Biochemist: The target is major sperm protein from Strongyloidea: MSSIPPGDINTQPNAKIVFNAPYDDKHTYHIKIINASGRRIGWAIKTTNMKRLGVDPACGVLDPKEATLMAVSCDTFEYGREDTNNDRITVEWCNTPEGAAKQFRREWFQGDGMVRRKNLPIEYNP

The starting binder is: MSPEQRRQYEAFMRRQVKNLKRGAREGELPEVFQEGLHDLSAEIPDAGLRAFILEQLMAAYKRLAQ

The two are predicted to dock like this:
Amino acid sequence: MSSIPPGDINTQPNAKIVFNAPYDDKHTYHIKIINASGRRIGWAIKTTNMKRLGVDPACGVLDPKEATLMAVSCDTFEYGREDTNNDRITVEWCNTPEGAAKQFRREWFQGDGMVRRKNLPIEYNP
Amino acid sequence: MSPEQRRQYEAFMRRQVKNLKRGAREGELPEVFQEGLHDLSAEIPDAGLRAFILEQLMAAYKRLAQ
């Protein structure tokens, strides 16, 4: 059971996250995360820059075909002076244990179950 | 912010700042911050309050990560 790989997710946007100048005010966009598989998943977010990039919610549980919206924010910064070339968010997800309540548990990612990952690079337009 | 939301905010932030300070002392600040984001997602249903708390958590993280 825990050795079964989780099925696919879809994200909207699918390929990247785009922020636009000017960067003198906080920017927030929403990303849709969709469980395209037939099993309940737990999901969680990592970012490359926890000082500049905020996410909310940062984790959750999605039944088959269920979707959620996640806010992704970018704090103010001086474009051109900070290194942004490798910024991304990563969606991690795994199948939830049989019989588990629909409540995110960090322990699901710490065991021997399979975790899948999808990167969404961040593009900062000038 | 309602008085109830203010109490919820204060209790949550007091706990998280204590955790973050411990994480900084123990060399686990990024991990403890990530756990705080998970706690926020699980414990605070109101999206407006979560957005406000997220800002405060990130500010605390920045100060401790210097």

All structures and binding outcomes here are computational estimates, and none has been measured.

Take the binder mutations L37I, R50A and L54G. True or false: this mutant and the starting design bind about equally?

Structural biologist: False; predicted binding is far worse, with no reliable placement on the target. Originally, binder L37 meets target A58, L54 lies against target G54, and R50 forms a salt bridge with target D56. Alanine removes that charge and glycine can destabilize a helix, but the effects cannot be separated.

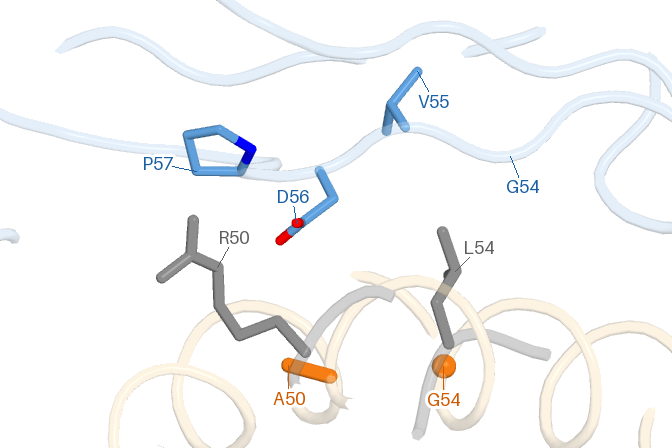
L54G and R50A overlaid on the earlier pose near target G54, D56 and P57, with old side chains gray, new ones orange and target residues blue. These views use one predicted model apiece and draw its polar contacts as dashes; some don't hold up in repeat predictions, and the text doesn't count them.

Biochemist: How does D39N affect recognition?

Structural biologist: Predicted recognition suffers greatly. In the binder's second helix, D39 forms a salt bridge with target R106, whereas asparagine offers only a hydrogen bond. Their shapes are similar, so the charge probably matters.

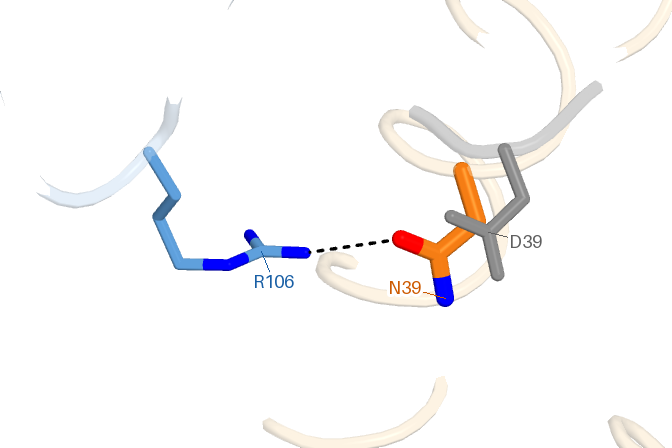
D39N beside target R106.

Biochemist: Should I expect Q34E, L37I and Y61I to leave binding intact?

Structural biologist: Expect it to be far worse, with no dependable pose. Binder Q34 normally hydrogen-bonds to target I45's backbone, and Y61 rests against target M50 and K51. Glutamate lacks the amide donor and isoleucine the ring, though any of these mutations could be responsible.

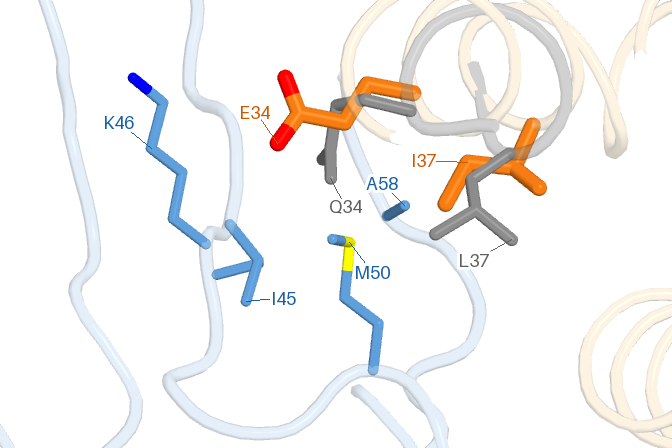
Q34E and L37I overlaid on the earlier pose near target I45, K46, M50 and A58.

Biochemist: Suppose I claim V17T makes no difference.

Structural biologist: The prediction disagrees: it binds better and becomes the working design. Neither valine nor threonine at this first-helix position keeps a steady hold on the target, so contacts don't explain the gain.

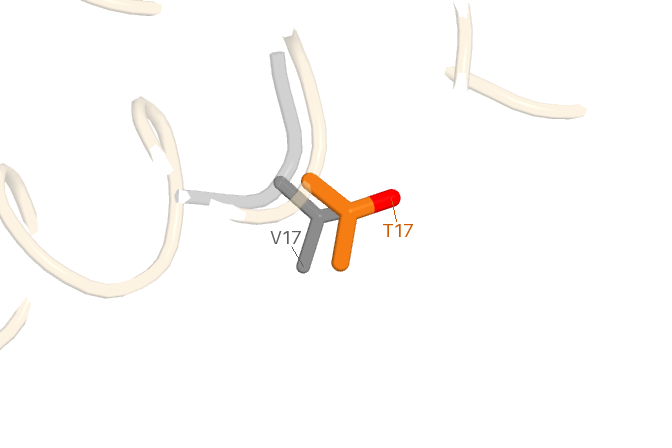
V17T, with no target residue close enough to draw.

Biochemist: What do H38W and Y61F do to recognition?

Structural biologist: It declines in the model. Binder H38 touches target C59 and F104. Tryptophan trades F104 for target A44, K46, A58 and R106, and hydrogen-bonds to I45's backbone, but binder L37 loses target A58. Binder F61 keeps the tyrosine's partners. A broader footprint is no guarantee of improvement.

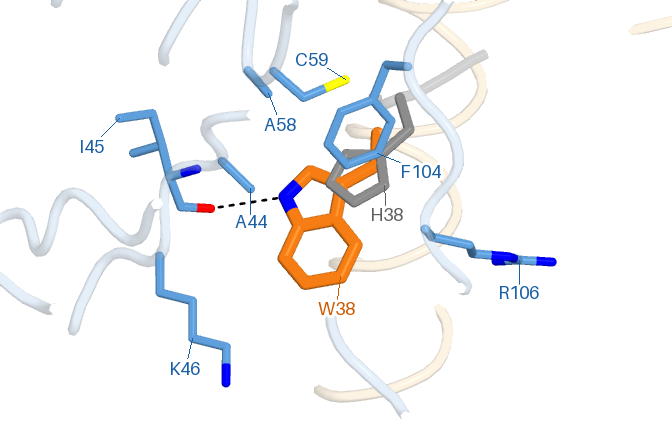
H38W among target A44, I45, K46, A58, C59, F104 and R106.

Biochemist: Would L37I alone preserve binding?

Structural biologist: No, computed binding falls sharply. Isoleucine still touches target A58, as binder H38 now does too, so the contacts offer little explanation. Branching near the backbone may suit this helix poorly. This mutation could account for much of the loss in the earlier mutants containing it.

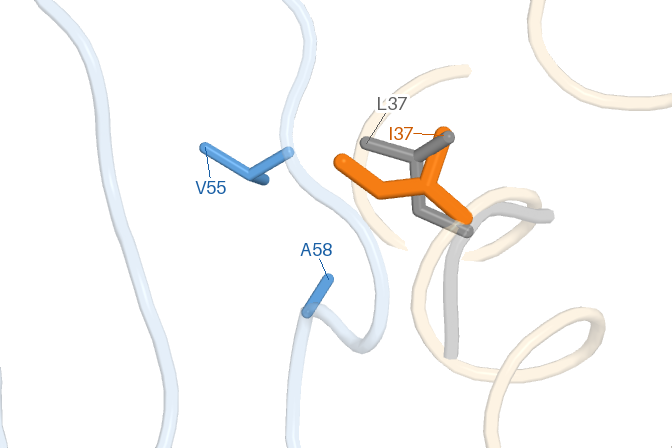
L37I near target V55 and A58.

Biochemist: True or false: the P30Q, F33Y, M58Y mutant matches the working design?

Structural biologist: False; it is predicted to be far worse. Binder Y33 stays against target M50, but Q30 only grazes it, where proline sat snugly. Binder position 58 shifts from target L53 and G54 to K51. Despite new hydrogen bonds elsewhere, binder L37, H38 and L54 lose contacts, suggesting a less favorable fit.

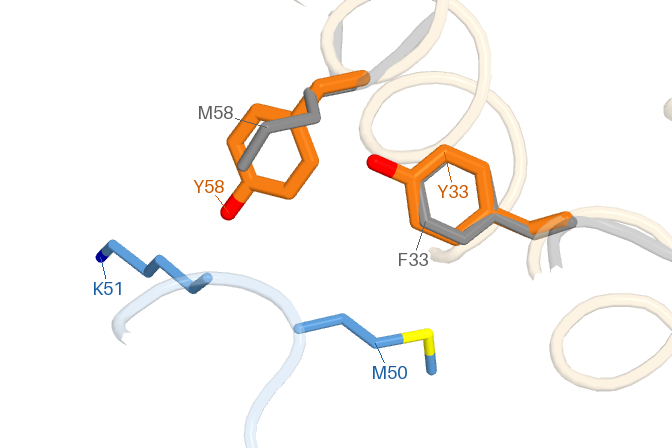
M58Y and F33Y near target M50 and K51, with the old binder overlaid on the new pose.

Biochemist: Help me understand the effect of Q34Y.

Structural biologist: Modelled recognition is much poorer. The tyrosine leans on target K46 and M50 and hydrogen-bonds to T47's backbone, but gives up glutamine's bond to target I45. That link to the strand may be worth more than the replacements.

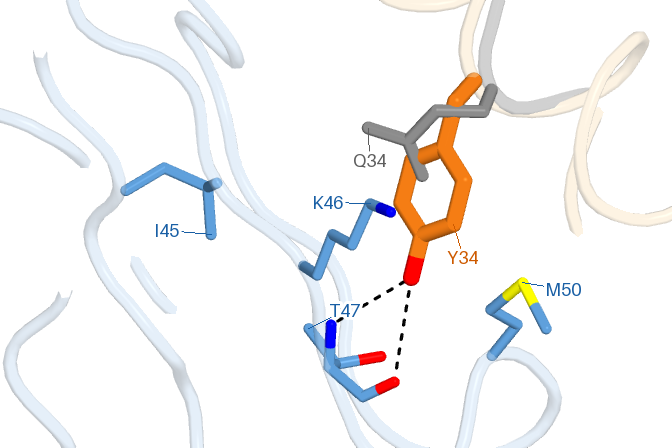
Q34Y among target I45, K46, T47 and M50.

Biochemist: Should H38W by itself change binding?

Structural biologist: Yes, for the worse, by prediction. Tryptophan again gains target A44, K46, A58 and the I45 backbone while leaving F104, and binder L37 again loses target A58. The larger ring may displace its neighbor. Y61F is therefore not needed for the earlier decline.

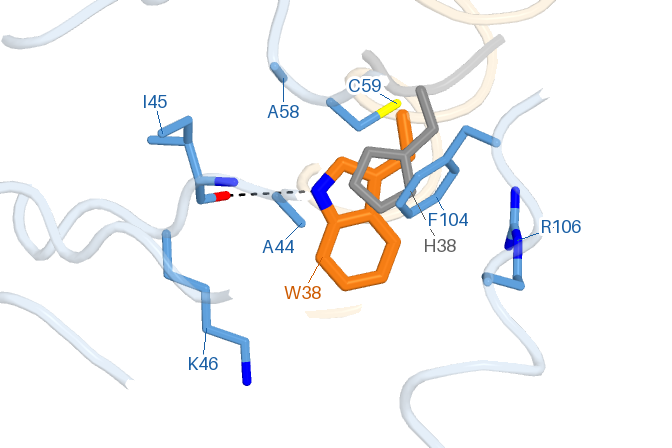
H38W near target A44, I45, K46, A58, C59 and F104.

Biochemist: Is S41F about as good as the working design?

Structural biologist: No, it is predicted to be far worse, and its docking is uncertain. Binder S41 nestles against target P57 and hydrogen-bonds to A58's backbone. A bulky ring without a hydroxyl may be hard to accommodate beside that loop.

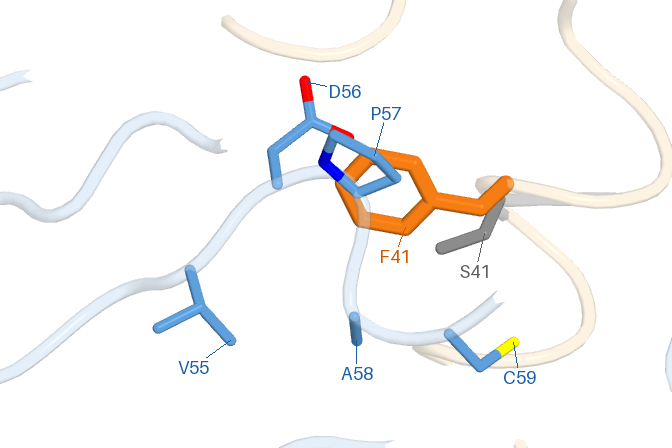
S41F overlaid on the earlier pose near target D56, P57, A58 and C59.

Biochemist: How does recognition respond to H38W with M58R?

Structural biologist: It improves in the prediction, and both mutations join the working design. Binder W38 spreads across the target much as before. In the third helix, R58 gives up methionine's contacts with target L53 and G54 for a salt bridge to D75 and a hydrogen bond to K51's backbone, despite the like charge of target K26 nearby. Since H38W alone is unfavorable, M58R makes the difference here, probably through those polar links.

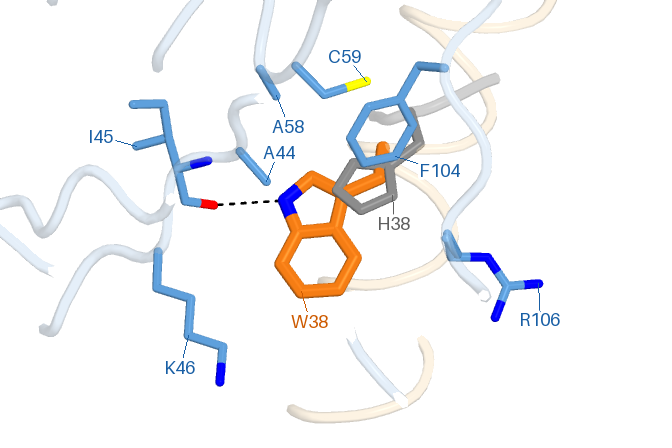
H38W surrounded by target A44, I45, K46, A58, C59 and R106.

Biochemist: Will P30E, E35L and Q56R leave binding intact?

Structural biologist: They are expected to strengthen it, and all carry forward. Binder E30 sits more firmly against target M50 than proline does. Binder L35 keeps touching target R106, without glutamate's salt bridge, while R56 has no persistent partner. Binder W38 leaves target C59 and gains F104 and F109. That aromatic seating may help, but no single mutation can be credited.

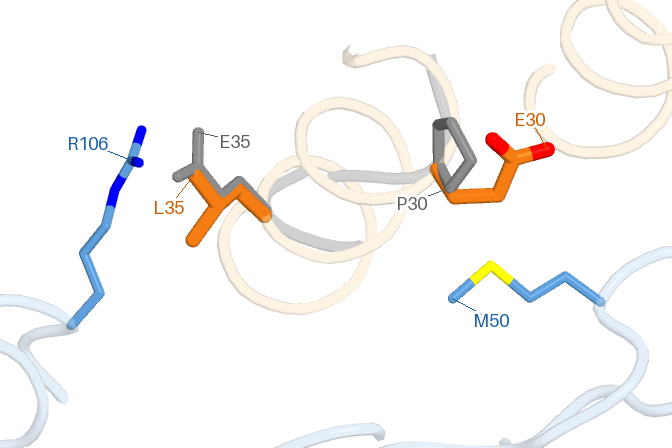
E35L and P30E near target R106 and M50.

Biochemist: True or false: R50E with E55H changes little?

Structural biologist: False; predicted binding is far weaker. The binder loses its salt bridges from R50 to target D56 and from E55 to target K26, and neither replacement finds a stable partner. Glutamate may also be repelled by target D56.

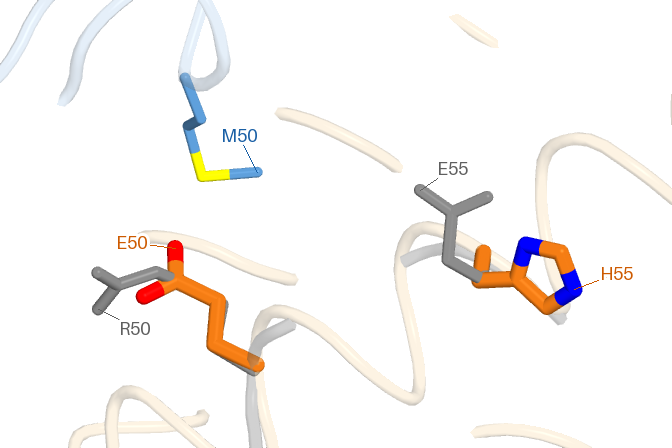
R50E and E55H with target M50, the old binder overlaid on the new pose.

Biochemist: What happens to recognition with L35E and W38F?

Structural biologist: It suffers in the model. Binder E35 contacts target R106 without a salt bridge. Binder F38 keeps target A44, A58 and F104 and gains C59, but loses K46, R106, F109 and the bond to I45. Phenylalanine lacks tryptophan's reach and ring NH, a plausible cause, though L35E may contribute.

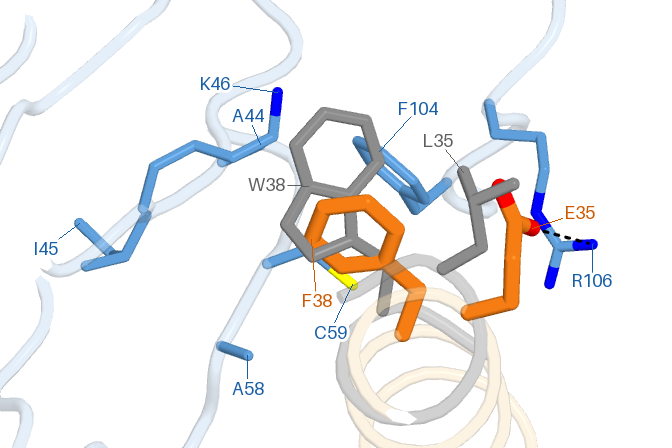
W38F and L35E near target A44, I45, A58, C59, F104 and R106.

Biochemist: Should binding survive D39V and R58Q?

Structural biologist: It is predicted to drop steeply, with no trustworthy arrangement of the complex. The mutations remove the charges that pair with target R106 and D75, respectively. That fits the D39N result, although their shares are unknown.

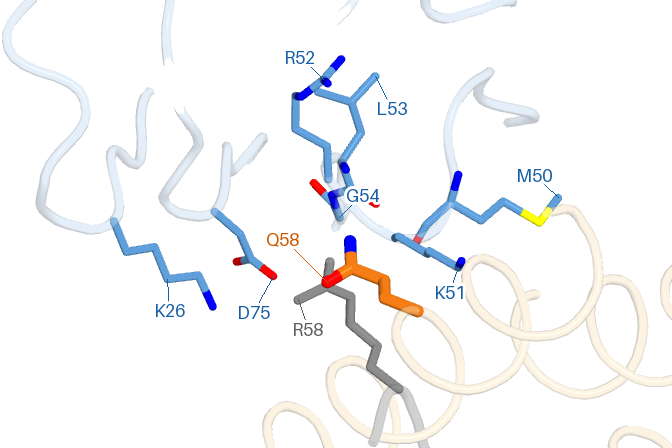
R58Q overlaid on the earlier pose near target K26, K51 and D75.

Biochemist: Say I claim S41G with K62M binds about like the working design.

Structural biologist: True, as predicted, and the working design stays unchanged. Binder G41 only brushes target P57 and C59, losing serine's hydrogen bond. Binder M62 still touches target K51, but loses lysine's bond to that backbone and its salt bridge with target D75. These links seem dispensable, perhaps partly because binder R58 engages the same region.

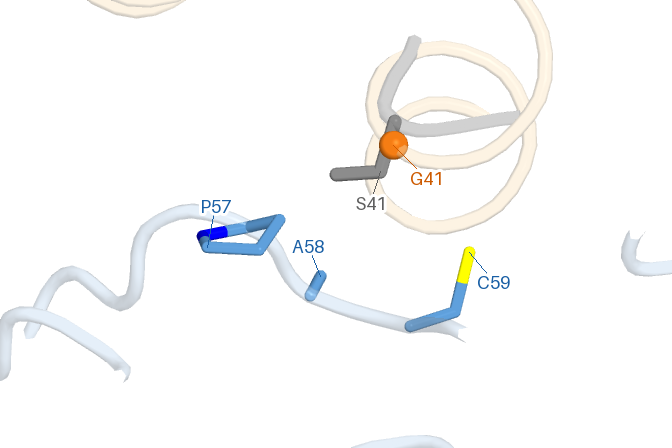
S41G beside target P57, A58 and C59.

Biochemist: How do S41Y, L54R and R58Q affect recognition?

Structural biologist: Computed recognition worsens. Binder Y41 lies along target D56, P57 and A58 and hydrogen-bonds to D56, while R54 swaps leucine's contact with target D56 for a bond to V55's backbone. Binder Q58 merely skims target M50. The salt bridges from binder positions 50, 55 and 58 vanish, probably outweighing those gains.

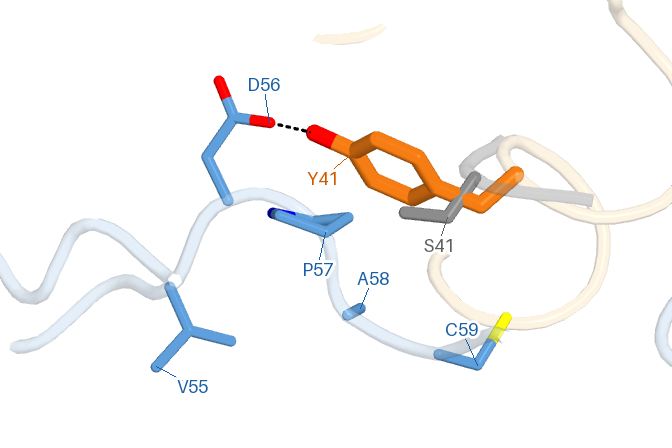
S41Y near target V55, D56, P57 and A58.

Biochemist: Should I expect a change from F33W, L35P and A65E?

Structural biologist: Yes, a large predicted loss. Binder W33 and P35 retain target M50 and R106, and E65 turns a faint contact with target K51 into a salt bridge. However, binder W38, L54 and E55 lose target F109, D56 and K26, respectively. Proline may distort the second helix, though its effect is not isolated.

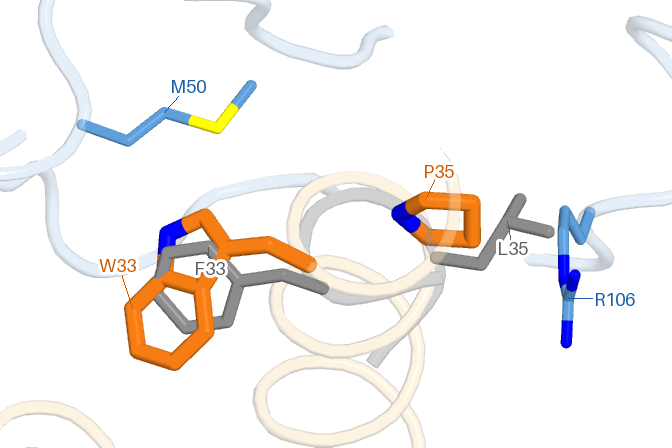
L35P and F33W near target R106 and M50.

Biochemist: True or false: L37Q with Y61F binds about equally well?

Structural biologist: False; it is modelled to bind worse. Binder position 37 still only grazes target A58, and F61 keeps target M50 and K51. Binder A42 loses a backbone hydrogen bond to target Q103, while R58 gains one to target M50. These small shifts don't clearly explain the decline.

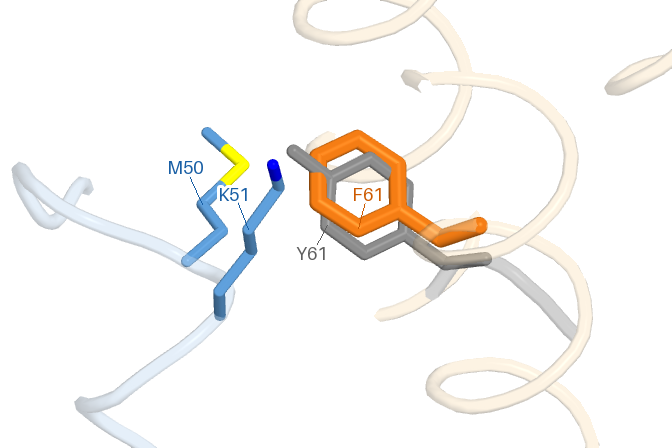
Y61F beside target M50 and K51.

Biochemist: Which design comes out best overall?

Structural biologist: The one carrying V17T, P30E, E35L, H38W, Q56R and M58R. It has a confidently modelled interface and is predicted to bind far better than the start: MSPEQRRQYEAFMRRQTKNLKRGAREGELEEVFQLGLWDLSAEIPDAGLRAFILERLRAAYKRLAQ

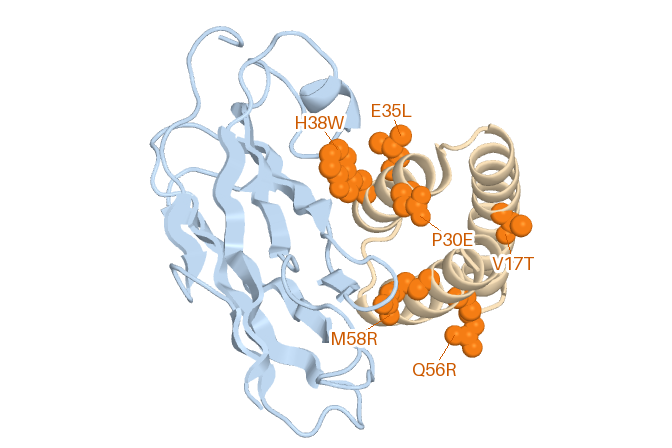
The final complex, with the target pale blue, the binder pale orange and side chains that differ from the start as orange spheres.

Biochemist: What does this target want from a binder?

Structural biologist: The predictions favor complementary charges on the second and third helices: binder D39 for target R106, R50 for target D56, E55 for target K26, and R58 for target D75. Only D39 is examined alone, and binder K62's charge appears expendable.

They favor glutamine at binder position 34 for the target's I45 backbone, and tryptophan at 38, when accompanied by R58, reaching toward target F104 and F109. Binder E30, F33 and Y61 cover target M50, and L35 lies against target R106, though their individual worth is unresolved. Leucine is preferred at binder position 37, a small residue at 41, and threonine at 17, away from the interface.

They argue against neutralizing binder D39, isoleucine at 37, tyrosine at 34, phenylalanine at 41 and, less certainly, proline at 35. Extra contacts are poor compensation when they come with the loss of the main salt bridges.